The binder covers a largely helical surface on its target, a regulatory protein from Actinomycetes. The site runs along a helix of mixed hydrophobic and acidic side chains, crosses a proline-containing stretch and reaches a positively charged patch.

Target sequence: MTTPGDDEIVTWWGLVIEGYLATQDRLMGEIAERFGLAPAPFDILLRLVRTPGHRMPMTRLATEAALSSGGFTKVADRLVAAGLITRQPSPDDRRVTFACLTEHGREVAEKARQACAEILRRRVLEPLGPEASQALADAMRTLREVNGTS

The starting design, an 81-residue minibinder: STAELAAEFRKYFKPSQLRFYFDNFHDRVERGQATREDIRRFRDLFLRSAARVIDDLADEEERNLRKAVEIVNEIVDRLLG

Folding the sequences together gives this model.
Amino acid sequence: MTTPGDDEIVTWWGLVIEGYLATQDRLMGEIAERFGLAPAPFDILLRLVRTPGHRMPMTRLATEAALSSGGFTKVADRLVAAGLITRQPSPDDRRVTFACLTEHGREVAEKARQACAEILRRRVLEPLGPEASQALADAMRTLREVNGTS
Amino acid sequence: STAELAAEFRKYFKPSQLRFYFDNFHDRVERGQATREDIRRFRDLFLRSAARVIDDLADEEERNLRKAVEIVNEIVDRLLG
């Protein structure tokens, strides 16, 4: 028999995992339906549109999206083929390649960002209310800070 | 046993959001706390999540995820009878 709280704490964390995954599934389902975007392409476009200049070094983008180099290359190739990004070498260092939104990529990414916000208002803010939503965000920020490596 | 299959799953599937979801689910199964509906929801969500990412994975990662999906299906089949 566990001590008081052991099973309860494990259950609480299981609920965090399950709640996140269920919400993410609904978000990505709606994004896929409206934009034809899988999670990794969507994440990449969102990161680029939120970056000033709408460009980012490829290696940094892969790291921030938590993709292996091979997985990132496949996704980047697909985004290039769809006309959403280009690769542009740095004029100062030919070993550095930027992923850059095209004009069409900018339009798609901005619409996807707006859709993401709309979906999260319906699936997170509405069911929880603004107080609980803010408390959740604050709690996750605290956990990131306490358990993060930096 | 499902414990043996869970150990095999972990060999092929490194820590990730889906790995943690599997671990939490299987712990509930081992404690007798998973209903038949919980087991079906787990399969559905796991499979949909895997399908959304599998084409974006490097070849080795894709092979490992496909193996993980096979193991999940086998575990669920045994649990649902």
């Amino acid at each position: 028999m566990t001590t008081p709280g052991d099973d309860e704490i494990v259950t609480w964390w299981g609920l965090v995992i399950e709640g996140y995954l269920a919400t993410q599934d609904r978000l990505m389902g709606e994004i896929a339906e409206r934009f034809g975007l899988a999670p990794a392409p969507f994440d990449i476009l969102l990161r680029l549109v939120r970056t000033p200049g709408h460009r980012m070094p490829m290696t940094r983008l892969a790291t921030e999206a938590a993709l292996s180099s091979g997985g990132f290359t496949k996704v980047a190739d697909r985004l290039v083929a769809a006309g959403l990004i280009t690769r542009q070498p740095s004029p100062d260092d030919r070993r550095v390649t930027f992923a850059c939104l095209t004009e069409h990529g900018r339009e798609v990414a901005e619409k996807a960002r707006q859709a993401c916000a709309e979906i999260l208002r319906r699936r997170v803010l509405e069911p929880l209310g603004p107080e609980a939503s803010q408390a959740l965000a604050d709690a996750m920020r605290t956990l990131r800070e306490v358990n993060g490596t930096s | 046993s499902t414990a043996e299959l869970a150990a095999e799953f972990r060999k092929y599937f490194k820590p990730s959001q889906l790995r943690f979801y599997f671990d939490n689910f299987h712990d509930r199964v081992e404690r007798g706390q998973a209903t038949r509906e919980d087991i079906r929801r787990f399969r559905d969500l796991f499979l949909r999540s895997a399908a959304r990412v599998i084409d974006d994975l490097a070849d080795e990662e894709e092979r490992n995820l496909r193996k993980a999906v096979e193991i999940v299906n086998e575990i669920v089949d045994r649990l649902l009878g």

Structures and effects on binding are all computed with a model, not measured. Each variant is built on and compared with the template, meaning the best design so far.

What does A58D do in the loop after the binder's third helix? Predicted binding is about the same, so the starting design remains the template. Ala58 rests against the target's Gly70. Aspartate keeps that contact and adds a hydrogen bond to the target's Ser68, with no evident benefit.

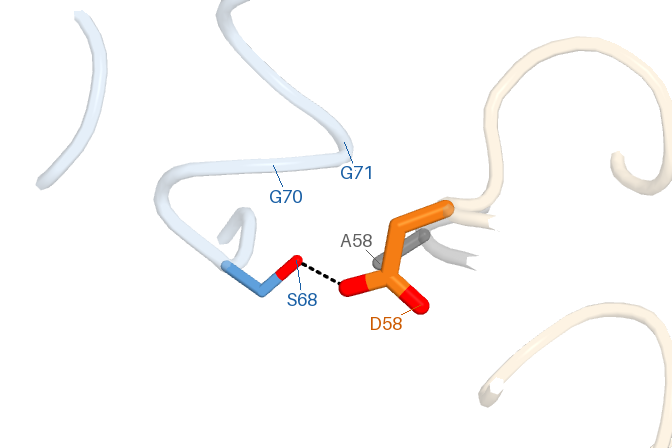
A58D beside target Ser68, Gly70 and Gly71, with the old side chain gray, the new one orange and target residues blue. These views use one predicted model apiece and draw its polar contacts as dashes; the description keeps to bonds found in a majority of the models.

How do R31E, R48K and E61H fare together? The variant scores far below the template. The binder's Arg31 and Arg48 form salt bridges with the target's Asp7 and Asp25, and its Glu61 hydrogen-bonds to target Ser68. After the replacements, the binder cannot be placed reliably. Glutamate near Asp7 may be repelled, but no single replacement can be blamed.

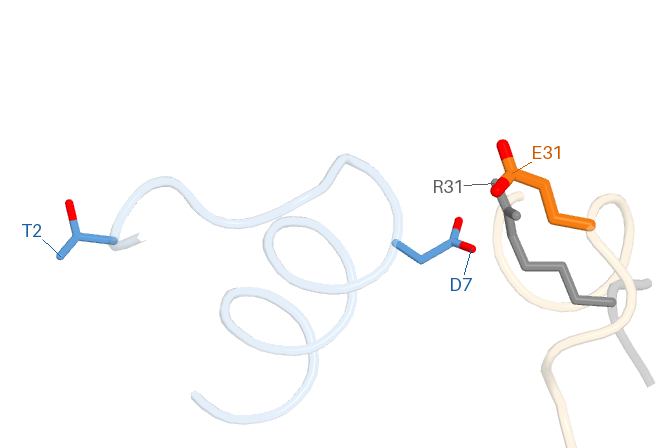
R31E with target Thr2 and Asp7.

Does V53S, in the third helix, make a difference? It scores about level with the template, which stays. Val53 leans on the target's Pro39, while serine finds no lasting partner, so this hydrophobic contact appears dispensable.

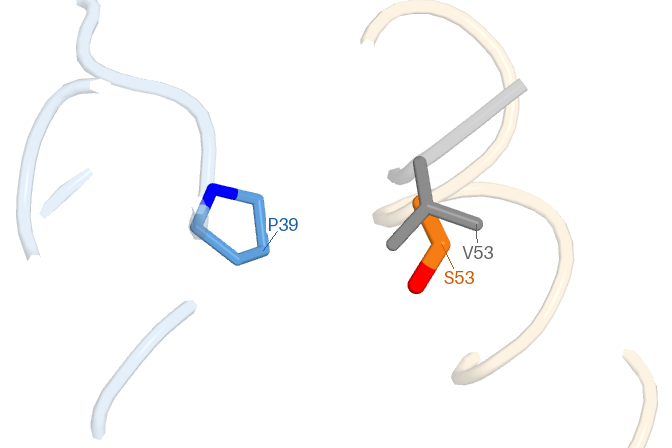
V53S next to target Pro39.

What about Q17P in the second helix? Predicted binding is much stronger, and this variant becomes the template. Gln17 lies against the target's Tyr20 and hydrogen-bonds to it. Proline gives up the bond but touches both Tyr20 and the target's Ile17, while binder Arg31 loses its salt bridge. Proline's compact, nonpolar ring plausibly suits this patch, and may also steady the beginning of the helix.

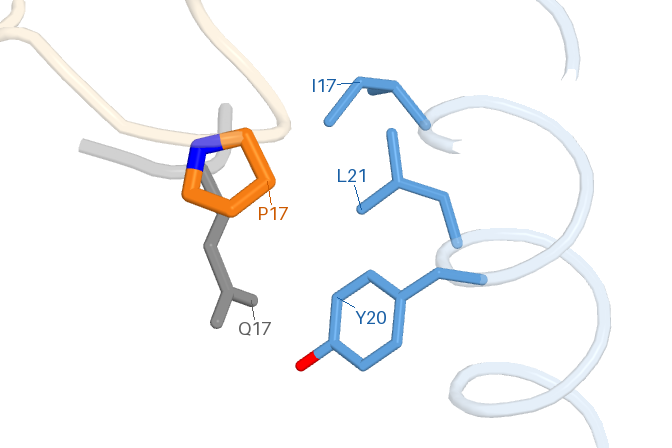
Q17P among target Ile17, Tyr20 and Leu21.

Farther along that helix, what is the effect of N24Y? It scores far below the template and is dropped. Asn24 only grazes the target's Gly14, whereas tyrosine presses against target Val10 and Gly14, and binder Pro17 slips off target Ile17. The large ring may fit awkwardly in these surroundings, though the contacts do not clearly explain the loss.

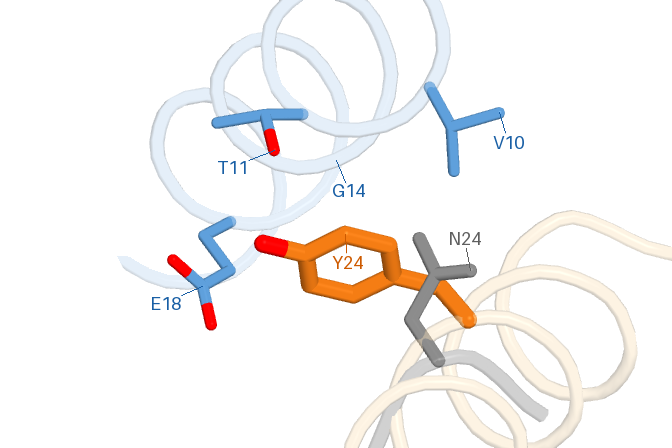
N24Y facing target Val10, Thr11, Gly14 and Glu18.

What happens with L18V, L57D and A58S? Predicted binding is much weaker. Either side chain at binder position 18 merely brushes the target's Leu21, and loop position 57 keeps its backbone hydrogen bond to target Lys74. Ser58 trades alanine's contact with target Gly70 for glancing ones with Ser68 and Gly71. The more polar loop may be less well supported, but the effects cannot be separated.

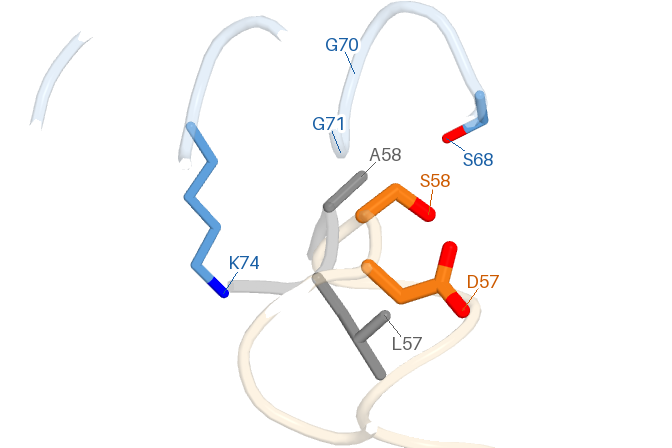
A58S and L57D near target Ser68, Gly70, Gly71 and Lys74.

Does A34L, in the loop between the second and third helices, matter? This variant scores below the template. Neither alanine nor leucine consistently reaches the target, so the contacts leave the decline unexplained.

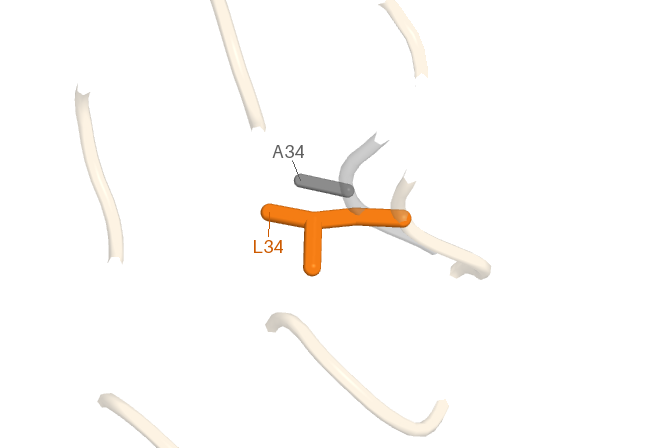
A34L, with no target residue close enough to draw.

What comes of combining F20A, N24Y and D27F in the second helix? Predicted binding is stronger, and all three pass into the template. Phe20 touches the target's Trp13 and Ile17, while alanine keeps only Ile17. Tyr24 now lies across target Thr11, Gly14 and Glu18, and Phe27 reaches target Asp7 and Val10, where Asp27 had no stable partner.

Since N24Y alone scores far below its template, context evidently matters. Shrinking binder residue 20 may give the tyrosine room, or Phe27 may supply the gain.

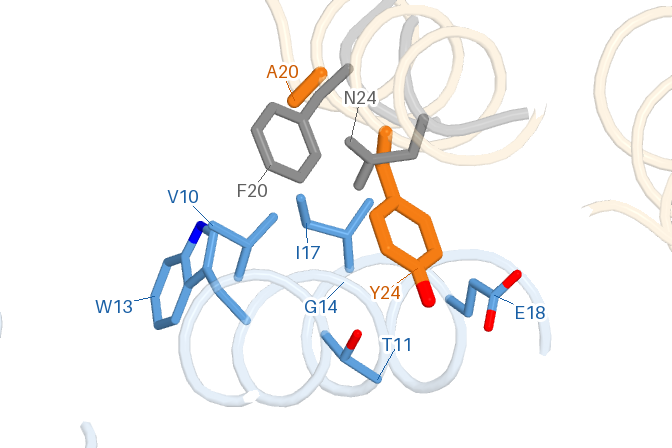
N24Y and F20A along target Val10, Thr11, Trp13, Gly14, Ile17 and Glu18.

Where do Y21F, D56T and L57V leave the design? It scores below the new template. Phe21 retains tyrosine's contacts, and Val57 retains the backbone bond to target Lys74. Thr56 sits against the target's Ala40 and Val75 but lacks aspartate's salt bridge to target Arg78, a plausible cause. Binder Asp55 also loses its backbone bond to Lys74.

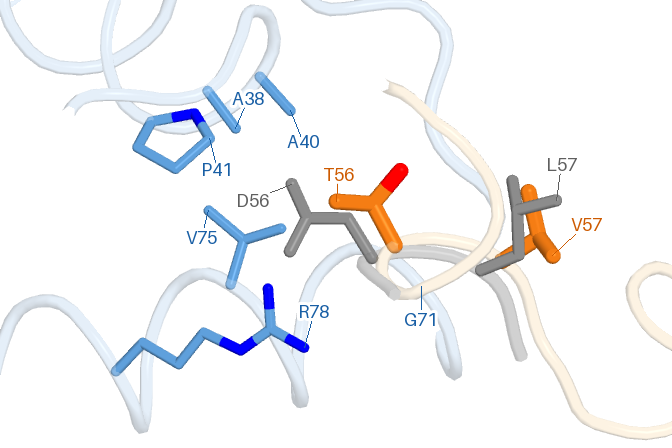
D56T and L57V near target Ala40, Val75 and Arg78.

How does the template respond to R31N, R41A and L57Y? Predicted binding weakens, and none is kept. Asn31 loses arginine's salt bridge to the target's Asp7. Binder position 41 has no regular target contact either way, and Tyr57 preserves the backbone bond to target Lys74. The lost charge pair is the most visible suspect, though it is not tested alone.

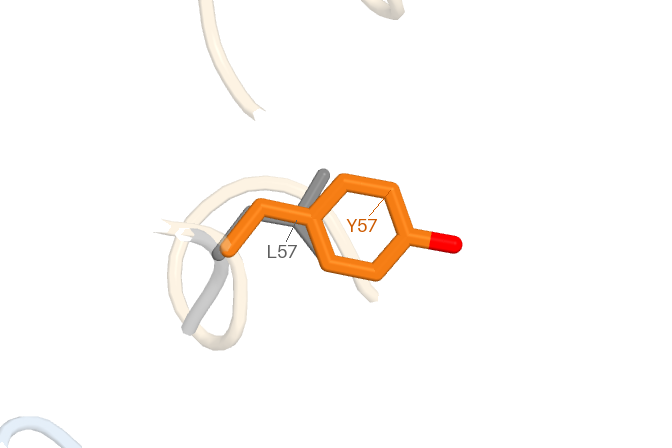
L57Y, shown without any target residues.

What does L45F bring to the third helix? Predicted binding is essentially unchanged, and leucine stays. Leu45 nestles against the target's Leu21, Ala22 and Asp25, and phenylalanine still meets Leu21 and Asp25. Either hydrophobic side chain seems adequate.

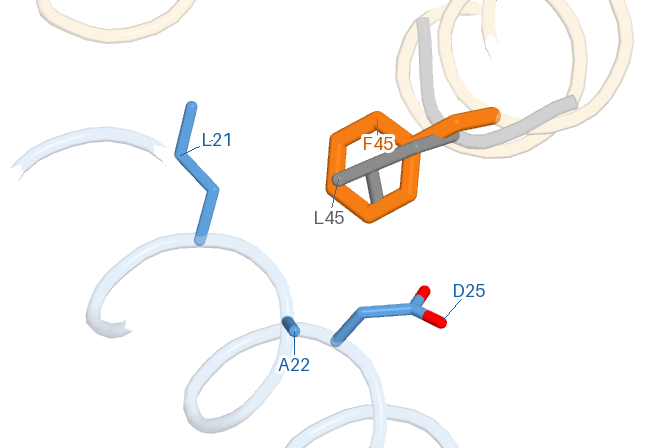
L45F against target Leu21, Ala22 and Asp25.

And F13M, in the loop before the second helix? It scores above the template and takes its place. Neither phenylalanine nor methionine has a persistent target contact, so the interface offers no explanation. An effect on the binder's own packing is possible.

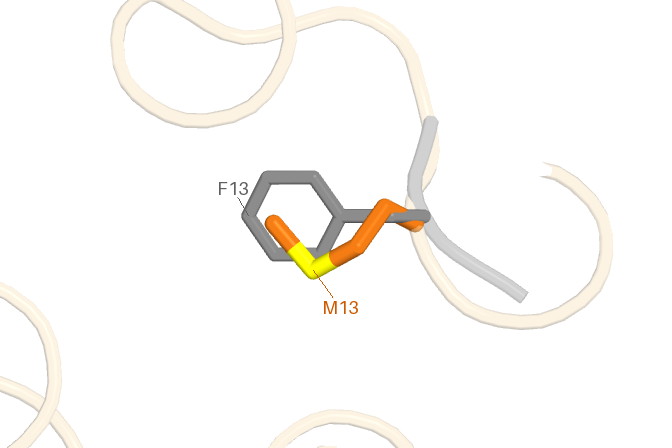
F13M, with no target residue in drawing range.

What follows from Y24S, I54Q and D56L? Predicted binding is far weaker. Ser24 only skims the target's Gly14, giving up tyrosine's broad contact. Leu56 still touches target Val75 but loses the salt bridge to Arg78 and the hydrogen bond to Ala40's backbone. Both losses probably contribute. Binder position 54 stays off the interface, although glutamine there might disturb the fold.

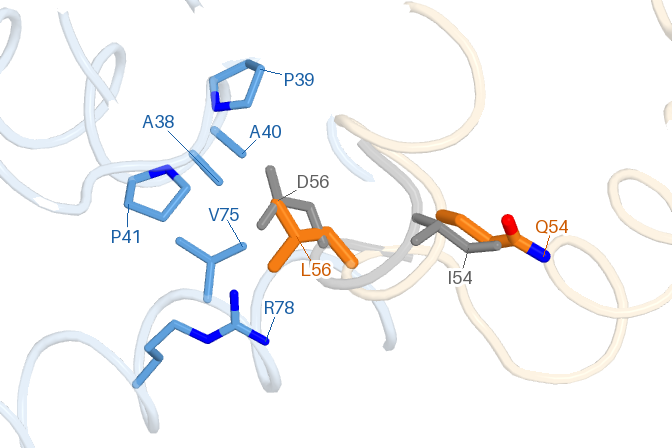
D56L and I54Q with target Pro39, Ala40, Val75 and Arg78.

How does Y21F behave by itself? It roughly ties with the template, which keeps tyrosine. Both rings lie against the target's Ile17, Glu18 and Leu21, so the hydroxyl seems unnecessary. This suggests that the earlier decline with Y21F owes more to D56T or L57V.

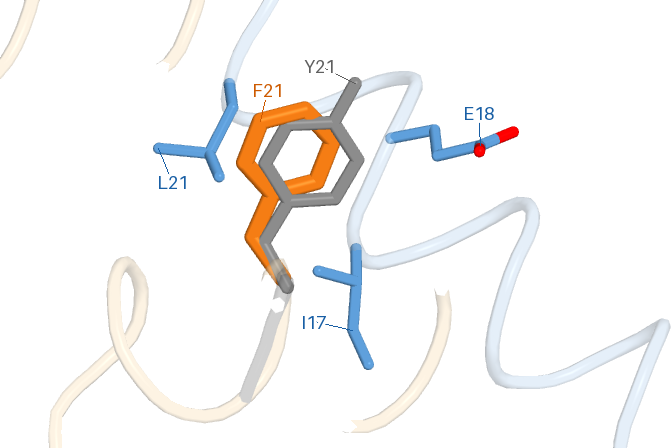
Y21F beside target Ile17, Glu18 and Leu21.

What if P17Y, Y24S and R31N are made together? The result scores far below the template. Tyr17 meets the target's Tyr20 as proline does, but Ser24 hardly reaches target Gly14 and Glu18. Asn31 loses the salt bridge to target Asp7, and binder Phe27 lets go of Asp7 too. The second helix appears to lose much of its hold.

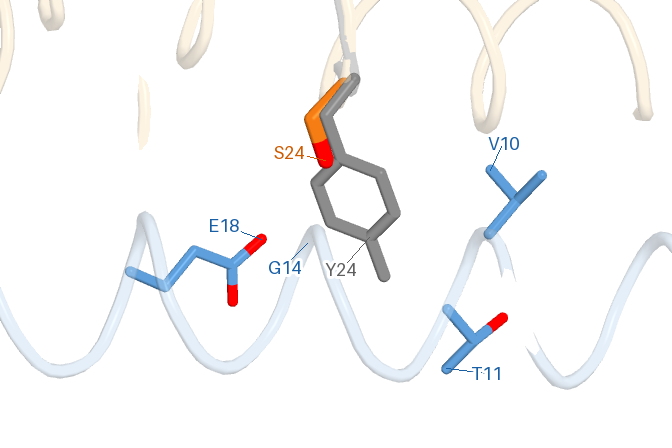
Y24S opposite target Val10, Thr11, Gly14 and Glu18.

What does E61F do in the fourth helix? It makes predicted binding weaker. Glu61 hydrogen-bonds to the target's Ser68, while phenylalanine cannot and makes only faint contact. This spot seems to prefer a polar partner.

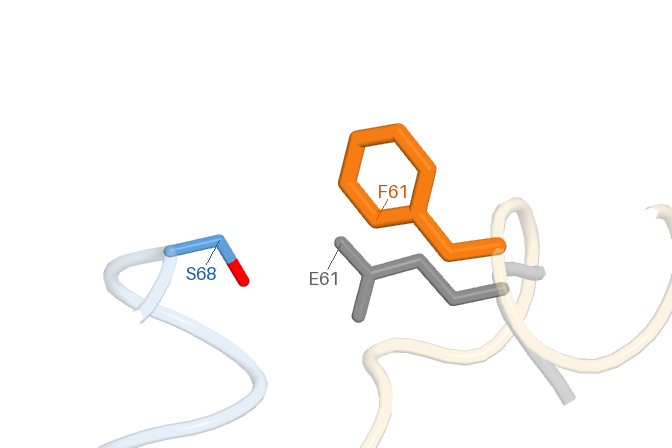
E61F next to target Ser68.

The best design overall carries F13M, Q17P, F20A, N24Y and D27F. It scores far above the starting design, and its interface is predicted with confidence.

Its sequence: STAELAAEFRKYMKPSPLRAYFDYFHFRVERGQATREDIRRFRDLFLRSAARVIDDLADEEERNLRKAVEIVNEIVDRLLG

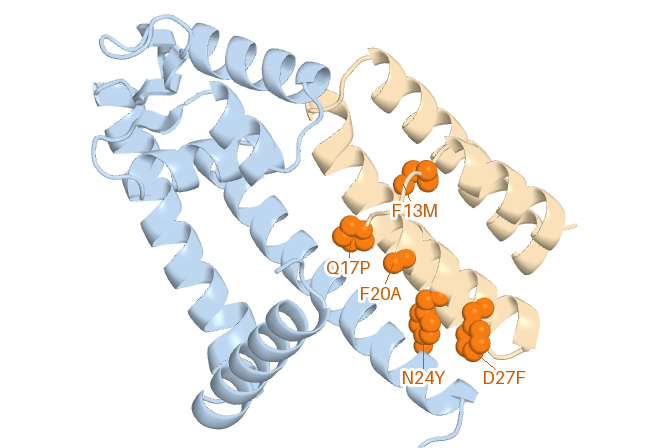
The whole final complex, with the target pale blue, the binder pale orange and side chains that differ from the start as orange spheres.

The predictions favor a binder whose second helix lays rings along the target from Asp7 to Leu21. That means proline at binder position 17, either tyrosine or phenylalanine at 21, and Tyr24 accompanied by Ala20 and Phe27. Leucine or phenylalanine serves at 45, and methionine is preferred to phenylalanine at 13, away from the interface.

Around these, the predictions favor matched polar partners: binder Arg31 for target Asp7, binder Arg48 and Arg52 for target Asp25, binder Asp56 for target Arg78, and binder Glu61 for target Ser68. The binder's backbone at 55 and 57 engages target Lys74. They argue against adding Tyr24 alone or putting leucine at 34 or phenylalanine at 61. With less certainty, because these replacements come in groups, they also disfavor shrinking Tyr24, replacing Leu57 or removing the charges at 31 and 56.